Researcher: The target is a HicB family protein from Eubacteriales: MKYVYPVIFTQTADCVLVDVPVLDIQTEGTDMADAISMARDSIGLKGITLEDQGLEIPKPTKDIKKESNFSSEGDSLVSFVDIDFSDYRRMIDNRTVRKNVTLPSWLNYKAEQANVNFSKILQDGLISYLGLEQHH

The starting design is a 92-residue minibinder: MKMRPNLGPDFVIEKVWPAGGLRFRLAQNYINQDEWAIKISNPNKAAILEATGSPDAVLRELIEDLEEVREIFGLTDEDVEEIREKARELIQ

Structure prediction before any mutation:
């Protein structure tokens, strides 16, 4: 089932700010096309995160008059962004996941001096540890 | 400091401000809530700085990294001091 959320876009000199008041989302894109994509991605992620926490996803409202937190930053317009949360969940199940990790300072220094790709090294290490060397 | 153009969809922008000819955003990760970021940009380029713990932690990291910001964005001494003063105002 698709939902349609009102979204406030504010054009600034170097980006388009995004405000989705129903979901308390504040994000941005580099231009309008990117901002629409970021709005959809943020709505989708927020919604499935709430579901995973056992909370209801706030339903879209008919009321589109809400002031943006960003209205002083530039010219604003209101538009609508669609989302299917089931489709979004399927999509992110196949996407890479961001992880925050902590390293000893001496190790981080050496890694940075060698210009290592931390994500690649971590992924290769996990694949090896878990015995998952079969992939396309 | 990371050289990424955009914050991810898991970040919420808490504050936007200008300083030194640049635009700054302070953001918090709503999934990993001790993760904070500052995005710095002008029309031509952007950089992202991250810190763990608090909004003050990432603001202090910005102050400590100002020479790197100067190099990335080609800033004057006056620009750097404006950025420093504004960041200090936001701490506390």
């Amino acid at each position: 089932m698709k939902y349609v959320y009102p979204v406030i876009f504010t054009q600034t000199a170097d980006c388009v700010l995004v405000d989705v008041p129903v979901l308390d989302i504040q994000t941005e894109g580099t231009d309008m096309a990117d901002a629409i994509s970021m709005a959809r991605d943020s709505i989708g992620l927020k919604g499935i995160t709430l579901e995973d926490q056992g909370l209801e996803i706030p339903k879209p409202t008919k009321d589109i008059k809400k002031e943006s937190n960003f209205s002083s930053e530039g010219d604003s317009l209101v538009s609508f962004v669609d989302i299917d949360f089931s489709d979004y969940r399927r999509m992110i199940d196949n996407r890479t996941v961001r992880k925050n990790v902590t390293l000893p300072s001496w190790l981080n220094y050496k890694a940075e001096q060698a210009n290592v790709n931390f994500s690649k090294i971590l992924q290769d290490g996990l694949i090896s540890y878990l015995g998952l060397e079969q992939h396309h | 400091m990371k050289m990424r153009p955009n914050l991810g969809p898991d970040f919420v922008i808490e504050k936007v401000w200008p300083a030194g000819g640049l635009r700054f955003r302070l953001a918090q990760n709503y999934i990993n809530q001790d993760e904070w970021a500052i995005k710095i940009s002008n029309p031509n380029k952007a950089a992202i700085l991250e810190a763990t713990g608090s909004p003050d932690a990432v603001l202090r990291e910005l102050i400590e990294d100002l020479e790197e910001v100067r190099e990335i964005f080609g800033l004057t001494d006056e620009d750097v001091e404006e950025i420093r003063e504004k960041a200090r105002e936001l701490i506390q």

How does it sit?

Modeller: Binder I13 pairs its backbone with target strand residue Q26. Binder R23, R25 and K39 face the target's acidic D14, E28 and E73, while binder loop residues P9, Y30 and I31 rest on a target helix. All structures and binding effects here are computed estimates, with no experiment behind them.

Researcher: Binder S41 hydrogen-bonds to target D14. Say we change S to R at position 41. Gain, loss, or no real change?

Modeller: A predicted loss, so S41 stays. Arginine finds no steady partner, the binder shifts, and contacts with target F70 and T12 disappear. It is probably too bulky here.

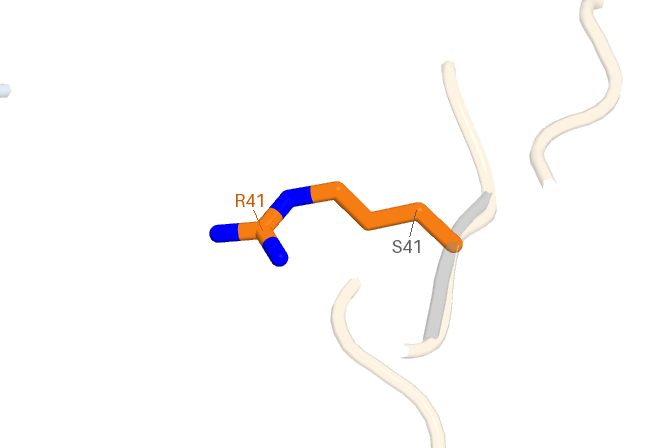
S to R at position 41, old binder overlaid on the new pose, with the old side chain gray, the new orange, and no target residue (blue in close-ups) near enough to draw. The close-ups each come from a single predicted structure, whose polar contacts are dashed; only those that persist from model to model count as bonds in the text.

Researcher: Binder Y30 lies against target L45, K46 and T49, hydrogen-bonding to the K46 backbone. Is Y to F at position 30 predicted to strengthen or weaken binding?

Modeller: Predicted to strengthen it, making this the working design. The ring keeps its packing without that bond, and binder P9 gains a backbone hydrogen bond to target S42. The patch may prefer a nonpolar ring.

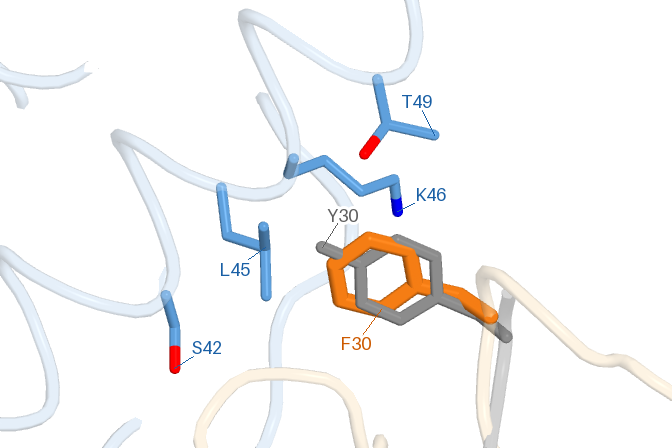
Y to F at position 30, with target S42, L45, K46 and T49.

Researcher: Binder I31 touches target L45. Claim: with I to L at position 31, the candidate and the working design bind about equally. True or false?

Modeller: True, as modelled. Leucine also reaches target T49, apparently to little effect, so I31 stays.

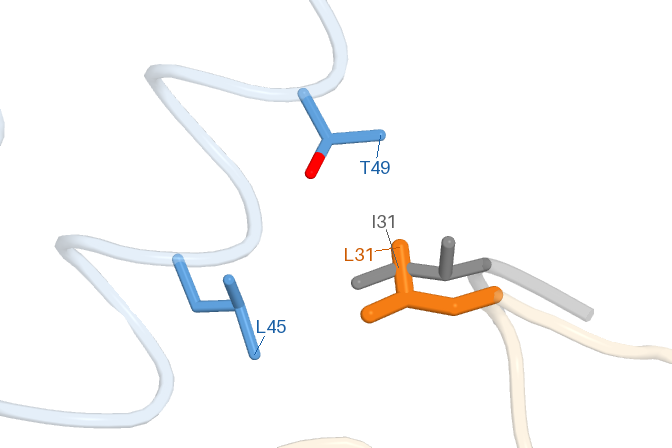
I to L at position 31, with target L45 and T49.

Researcher: Binder I13, in the first strand, nestles against target Q26, T27, E28 and F70. Say we change I to Y at position 13. Gain, loss, or neither?

Modeller: No real change is predicted, and I13 remains. Tyrosine preserves those contacts and adds a hydrogen bond to target E28, which may only repay the cost of displacing water.

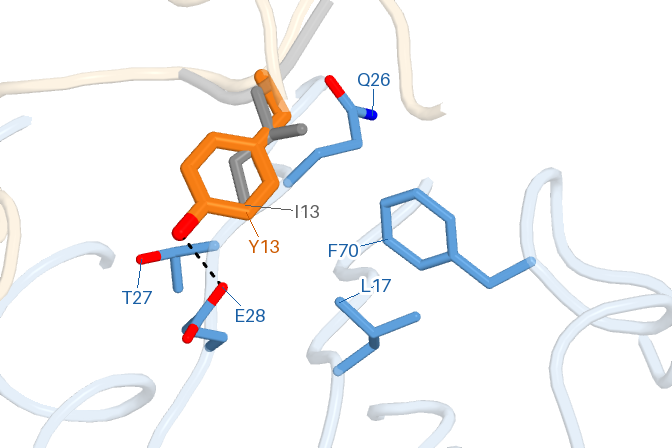
I to Y at position 13, with target Q26, T27, E28 and F70.

Researcher: Binder K39, in the third strand, forms a salt bridge with target E28. Does K to R at position 39 strengthen or weaken binding?

Modeller: It is predicted to weaken it, so K39 stays. Arginine keeps the bridge, and both it and binder R25 now press against target E28. The contacts don't explain the loss.

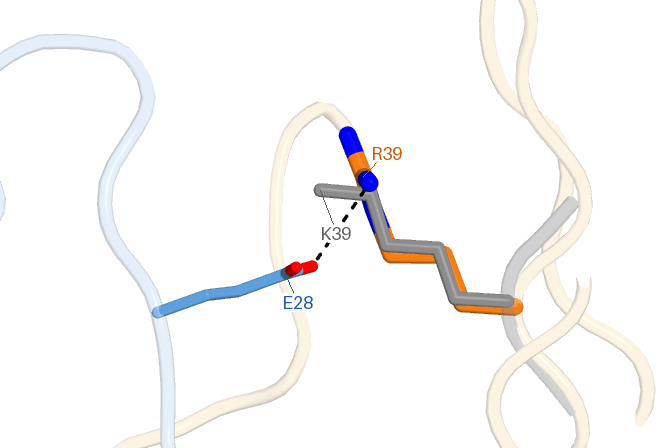
K to R at position 39, with target E28.

Researcher: Binder R25, in the second strand, bridges to target D14 and E28; binder E35, in the third, has no steady contact. Claim: R to H at position 25 with E to R at position 35 leaves binding about equal. True or false?

Modeller: False; predicted binding improves, and both carry forward. Binder H25 hydrogen-bonds to target E28, while R35 still has no steady partner. Binder P5 now meets target T30, and binder N6 meets target G29 and M38. Neither change can be credited alone.

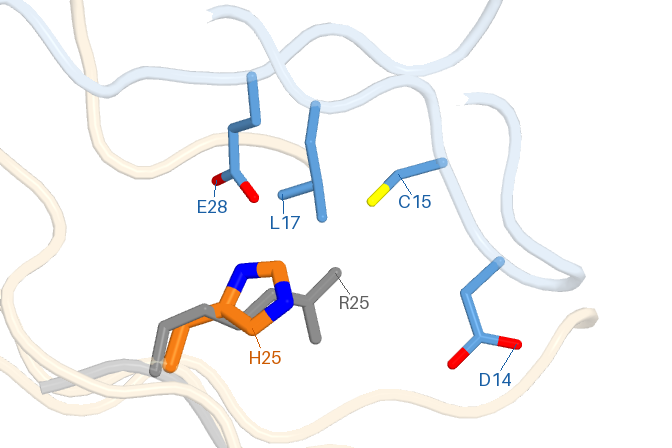
R to H at position 25, with target D14 and E28.

Researcher: Binder V16, in the first strand, leans on target F70. Say we change V to A at position 16. Gain, loss, or neither?

Modeller: A large predicted loss, so V16 stays. Alanine only grazes target E73, and binder S41 loses its bond to target D14. A methyl group probably fills too little space.

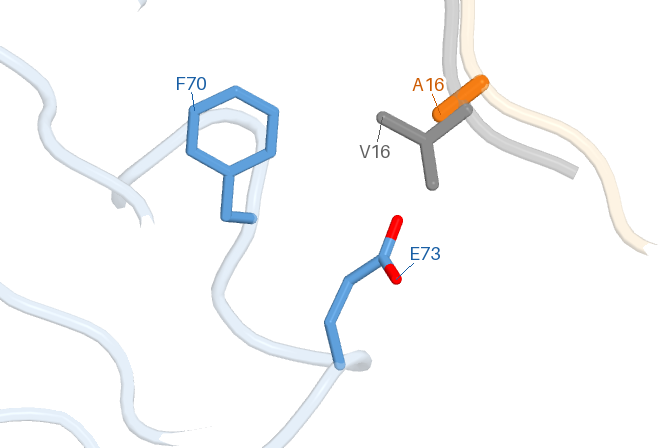
V to A at position 16, with target F70 and E73.

Researcher: Binder R23, in the second strand, touches target T12 and forms salt bridges with D14 and E73. Does R to E at position 23 strengthen or weaken binding?

Modeller: It is predicted to weaken it greatly, and R23 remains. Glutamate puts negative charge beside both target acids, which likely repel it.

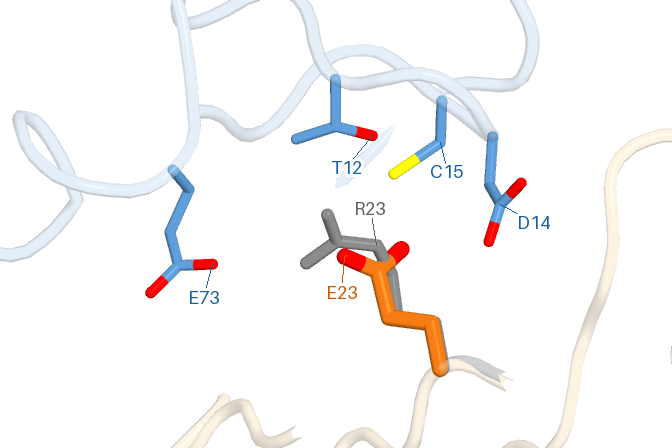
R to E at position 23, with target T12, D14 and E73.

Researcher: Binder loop residue P43 brushes target A13 and D14. Claim: P to I at position 43 leaves binding about equal. True or false?

Modeller: False; predicted binding is worse, so P43 stays. Isoleucine makes the same faint contacts. Proline's rigidity may help shape the loop.

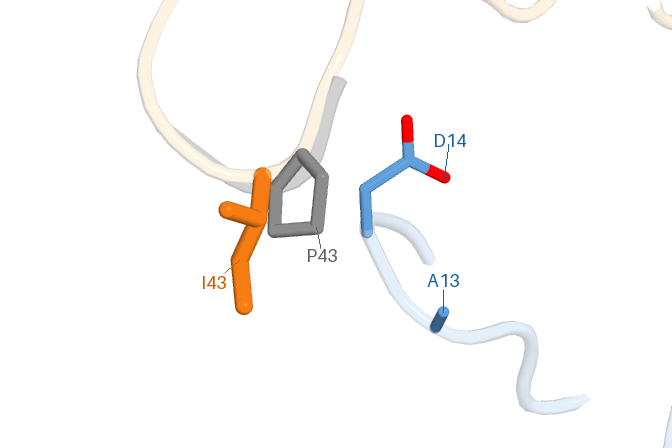
P to I at position 43, with target A13 and D14.

Researcher: Back to binder I13, against target Q26, T27, E28 and F70. Say we change I to L at position 13. Gain, loss, or neither?

Modeller: A large predicted loss; I13 is kept. Leucine retains the backbone pairing, but both it and binder L7 lose their packing against target E28. Tyrosine still covers that residue, so shape seems to matter more than hydrophobicity alone.

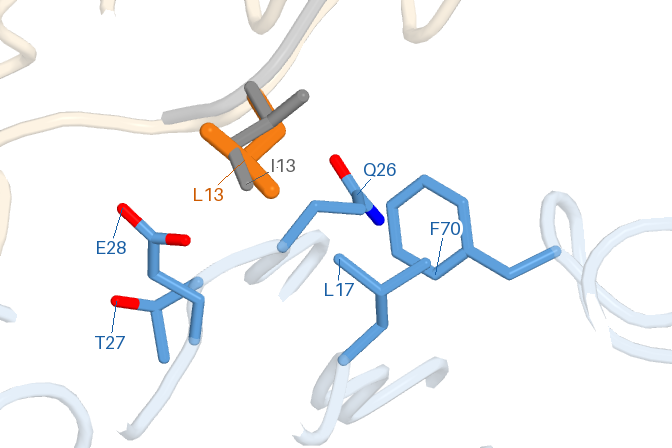
I to L at position 13, with target Q26, T27, E28 and F70.

Researcher: Binder P9 sits on target helix residues M38, D41, S42 and L45. Does P to I at position 9 strengthen or weaken binding?

Modeller: It is predicted to weaken it sharply, so P9 stays. The backbone bond to target S42 survives, but packing there goes, and binder N6 and L7 lose contacts too. Proline probably braces this loop.

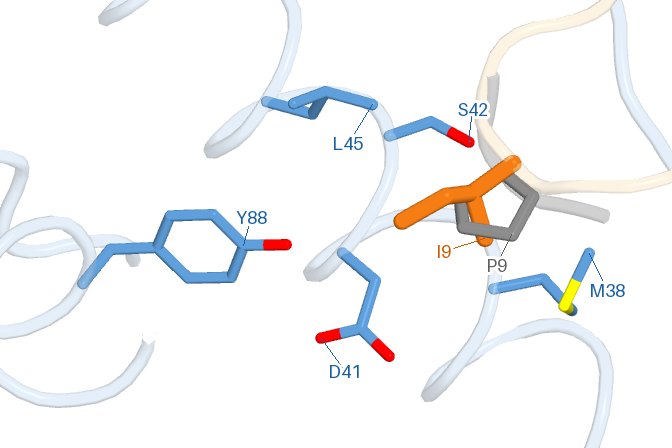
P to I at position 9, with target M38, D41, S42 and L45.

Researcher: Binder G8, in that loop, skims target T27 and M38. Claim: G to N at position 8 leaves binding about equal. True or false?

Modeller: True, by prediction, and G8 remains. Asparagine only brushes target M38, while contacts gained and lost elsewhere may cancel.

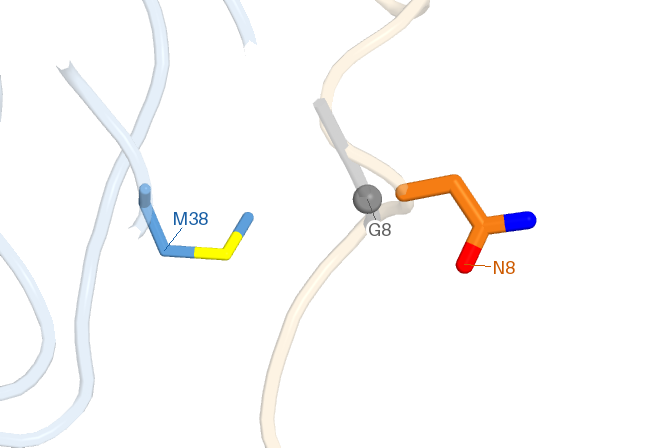
G to N at position 8, with target M38.

Researcher: Say we change I to S at position 13, replacing the side chain that covers target Q26, T27, E28 and F70. Gain, loss, or neither?

Modeller: A large predicted loss, so I13 stays. The candidate cannot be placed reliably on the target. Serine is probably too small and polar to anchor the strand.

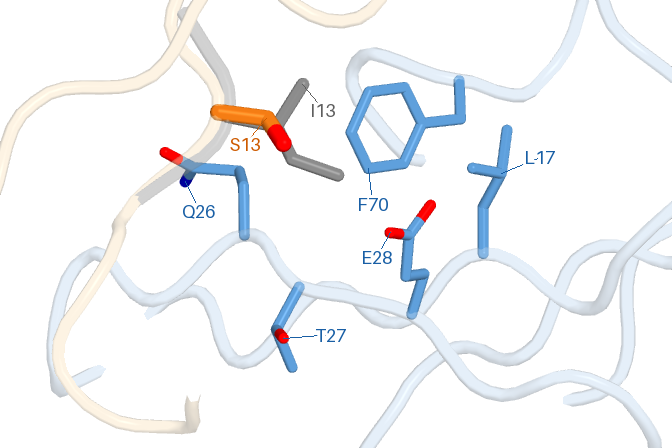
I to S at position 13, with target Q26, T27, E28 and F70.

Researcher: Binder G8 grazes target T27 and M38, and binder I31 meets target L45. Do G to V at position 8 and I to V at position 31 together strengthen or weaken binding?

Modeller: They are predicted to weaken it greatly, and neither is kept. No trustworthy arrangement emerges. Valine might strain the first loop or cover the target helix less well, but the effects cannot be separated.

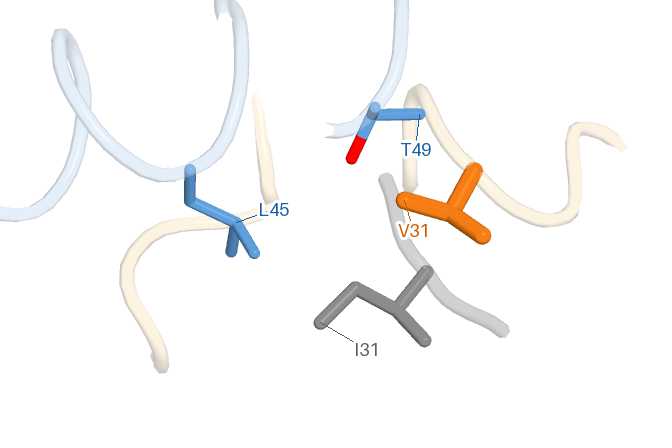
I to V at position 31, with target L45 and T49.

Researcher: Binder V12, in the first strand, touches target Q26. Claim: V to M at position 12 leaves binding about equal. True or false?

Modeller: False; predicted binding is better, and M12 joins the working design. It reaches target I25 as well as Q26. The longer side chain likely buries more surface, although binder S41 loses its bond to target D14.

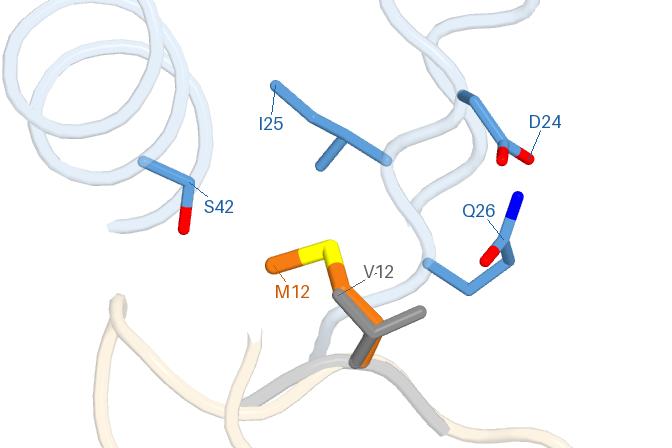
V to M at position 12, with target I25 and Q26.

Researcher: Binder loop residue N6 hydrogen-bonds to target D34 and touches M38. Say we change N to K at position 6. Gain, loss, or neither?

Modeller: A predicted gain, and K6 carries forward. Lysine lies along target E28, T30, D34 and M38 and forms a salt bridge with D34. Its length and charge probably suit this acidic surface. Binder S41 also regains its bond.

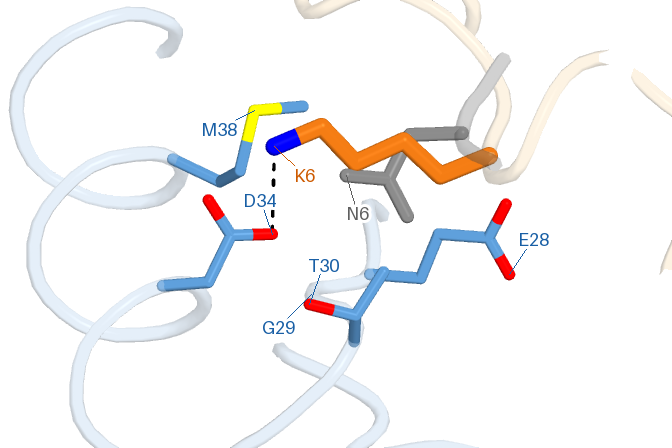
N to K at position 6, with target E28, T30, D34 and M38.

Researcher: Binder R23 still touches target T12 and bridges to D14 and E73. Does R to Q at position 23 strengthen or weaken binding?

Modeller: Neither; predicted binding stays about the same, and R23 remains. Glutamine scarcely reaches either acid, suggesting that glutamate's penalty comes from repulsion more than from missing bridges.

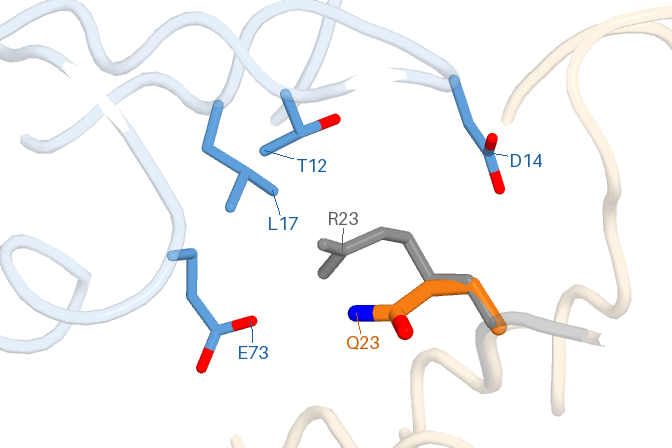
R to Q at position 23, with target T12, D14 and E73.

Researcher: Which design comes out best overall?

Modeller: The one carrying K6, M12, H25, F30 and R35: MKMRPKLGPDFMIEKVWPAGGLRFHLAQNFINQDRWAIKISNPNKAAILEATGSPDAVLRELIEDLEEVREIFGLTDEDVEEIREKARELIQ

It is predicted to bind far better than the start, with a confidently modelled interface.

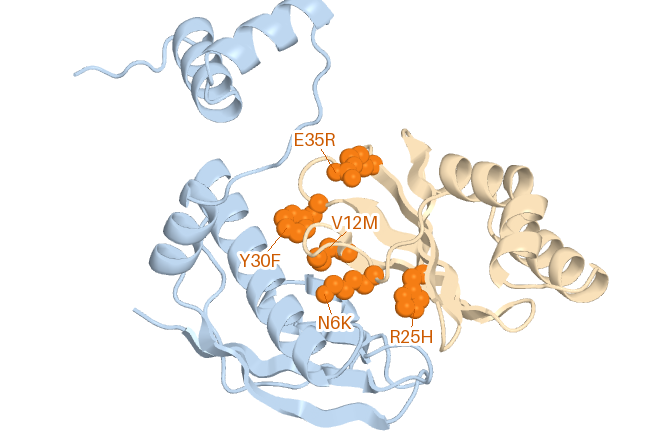
The final complex, target pale blue and binder pale orange, with side chains that differ from the start as orange spheres.

Researcher: What does this target want from a binder?

Modeller: The predictions favor a closely fitted strand beside target Q26. On the binder, that means isoleucine or tyrosine at 13, methionine's reach at 12, and valine over alanine at 16. Against the target helix, they favor proline at 9 and phenylalanine at 30, with isoleucine or leucine at 31.

Facing the target's acids, they favor lysine at binder positions 6 and 39 and accept arginine or glutamine at 23. Histidine at 25 is supported only together with arginine at 35. They argue against glutamate at 23, leucine or serine at 13, and isoleucine in place of either proline at 9 or 43. Positive charge apparently has to fit as well, since arginine at 39 or 41 lowers predicted binding.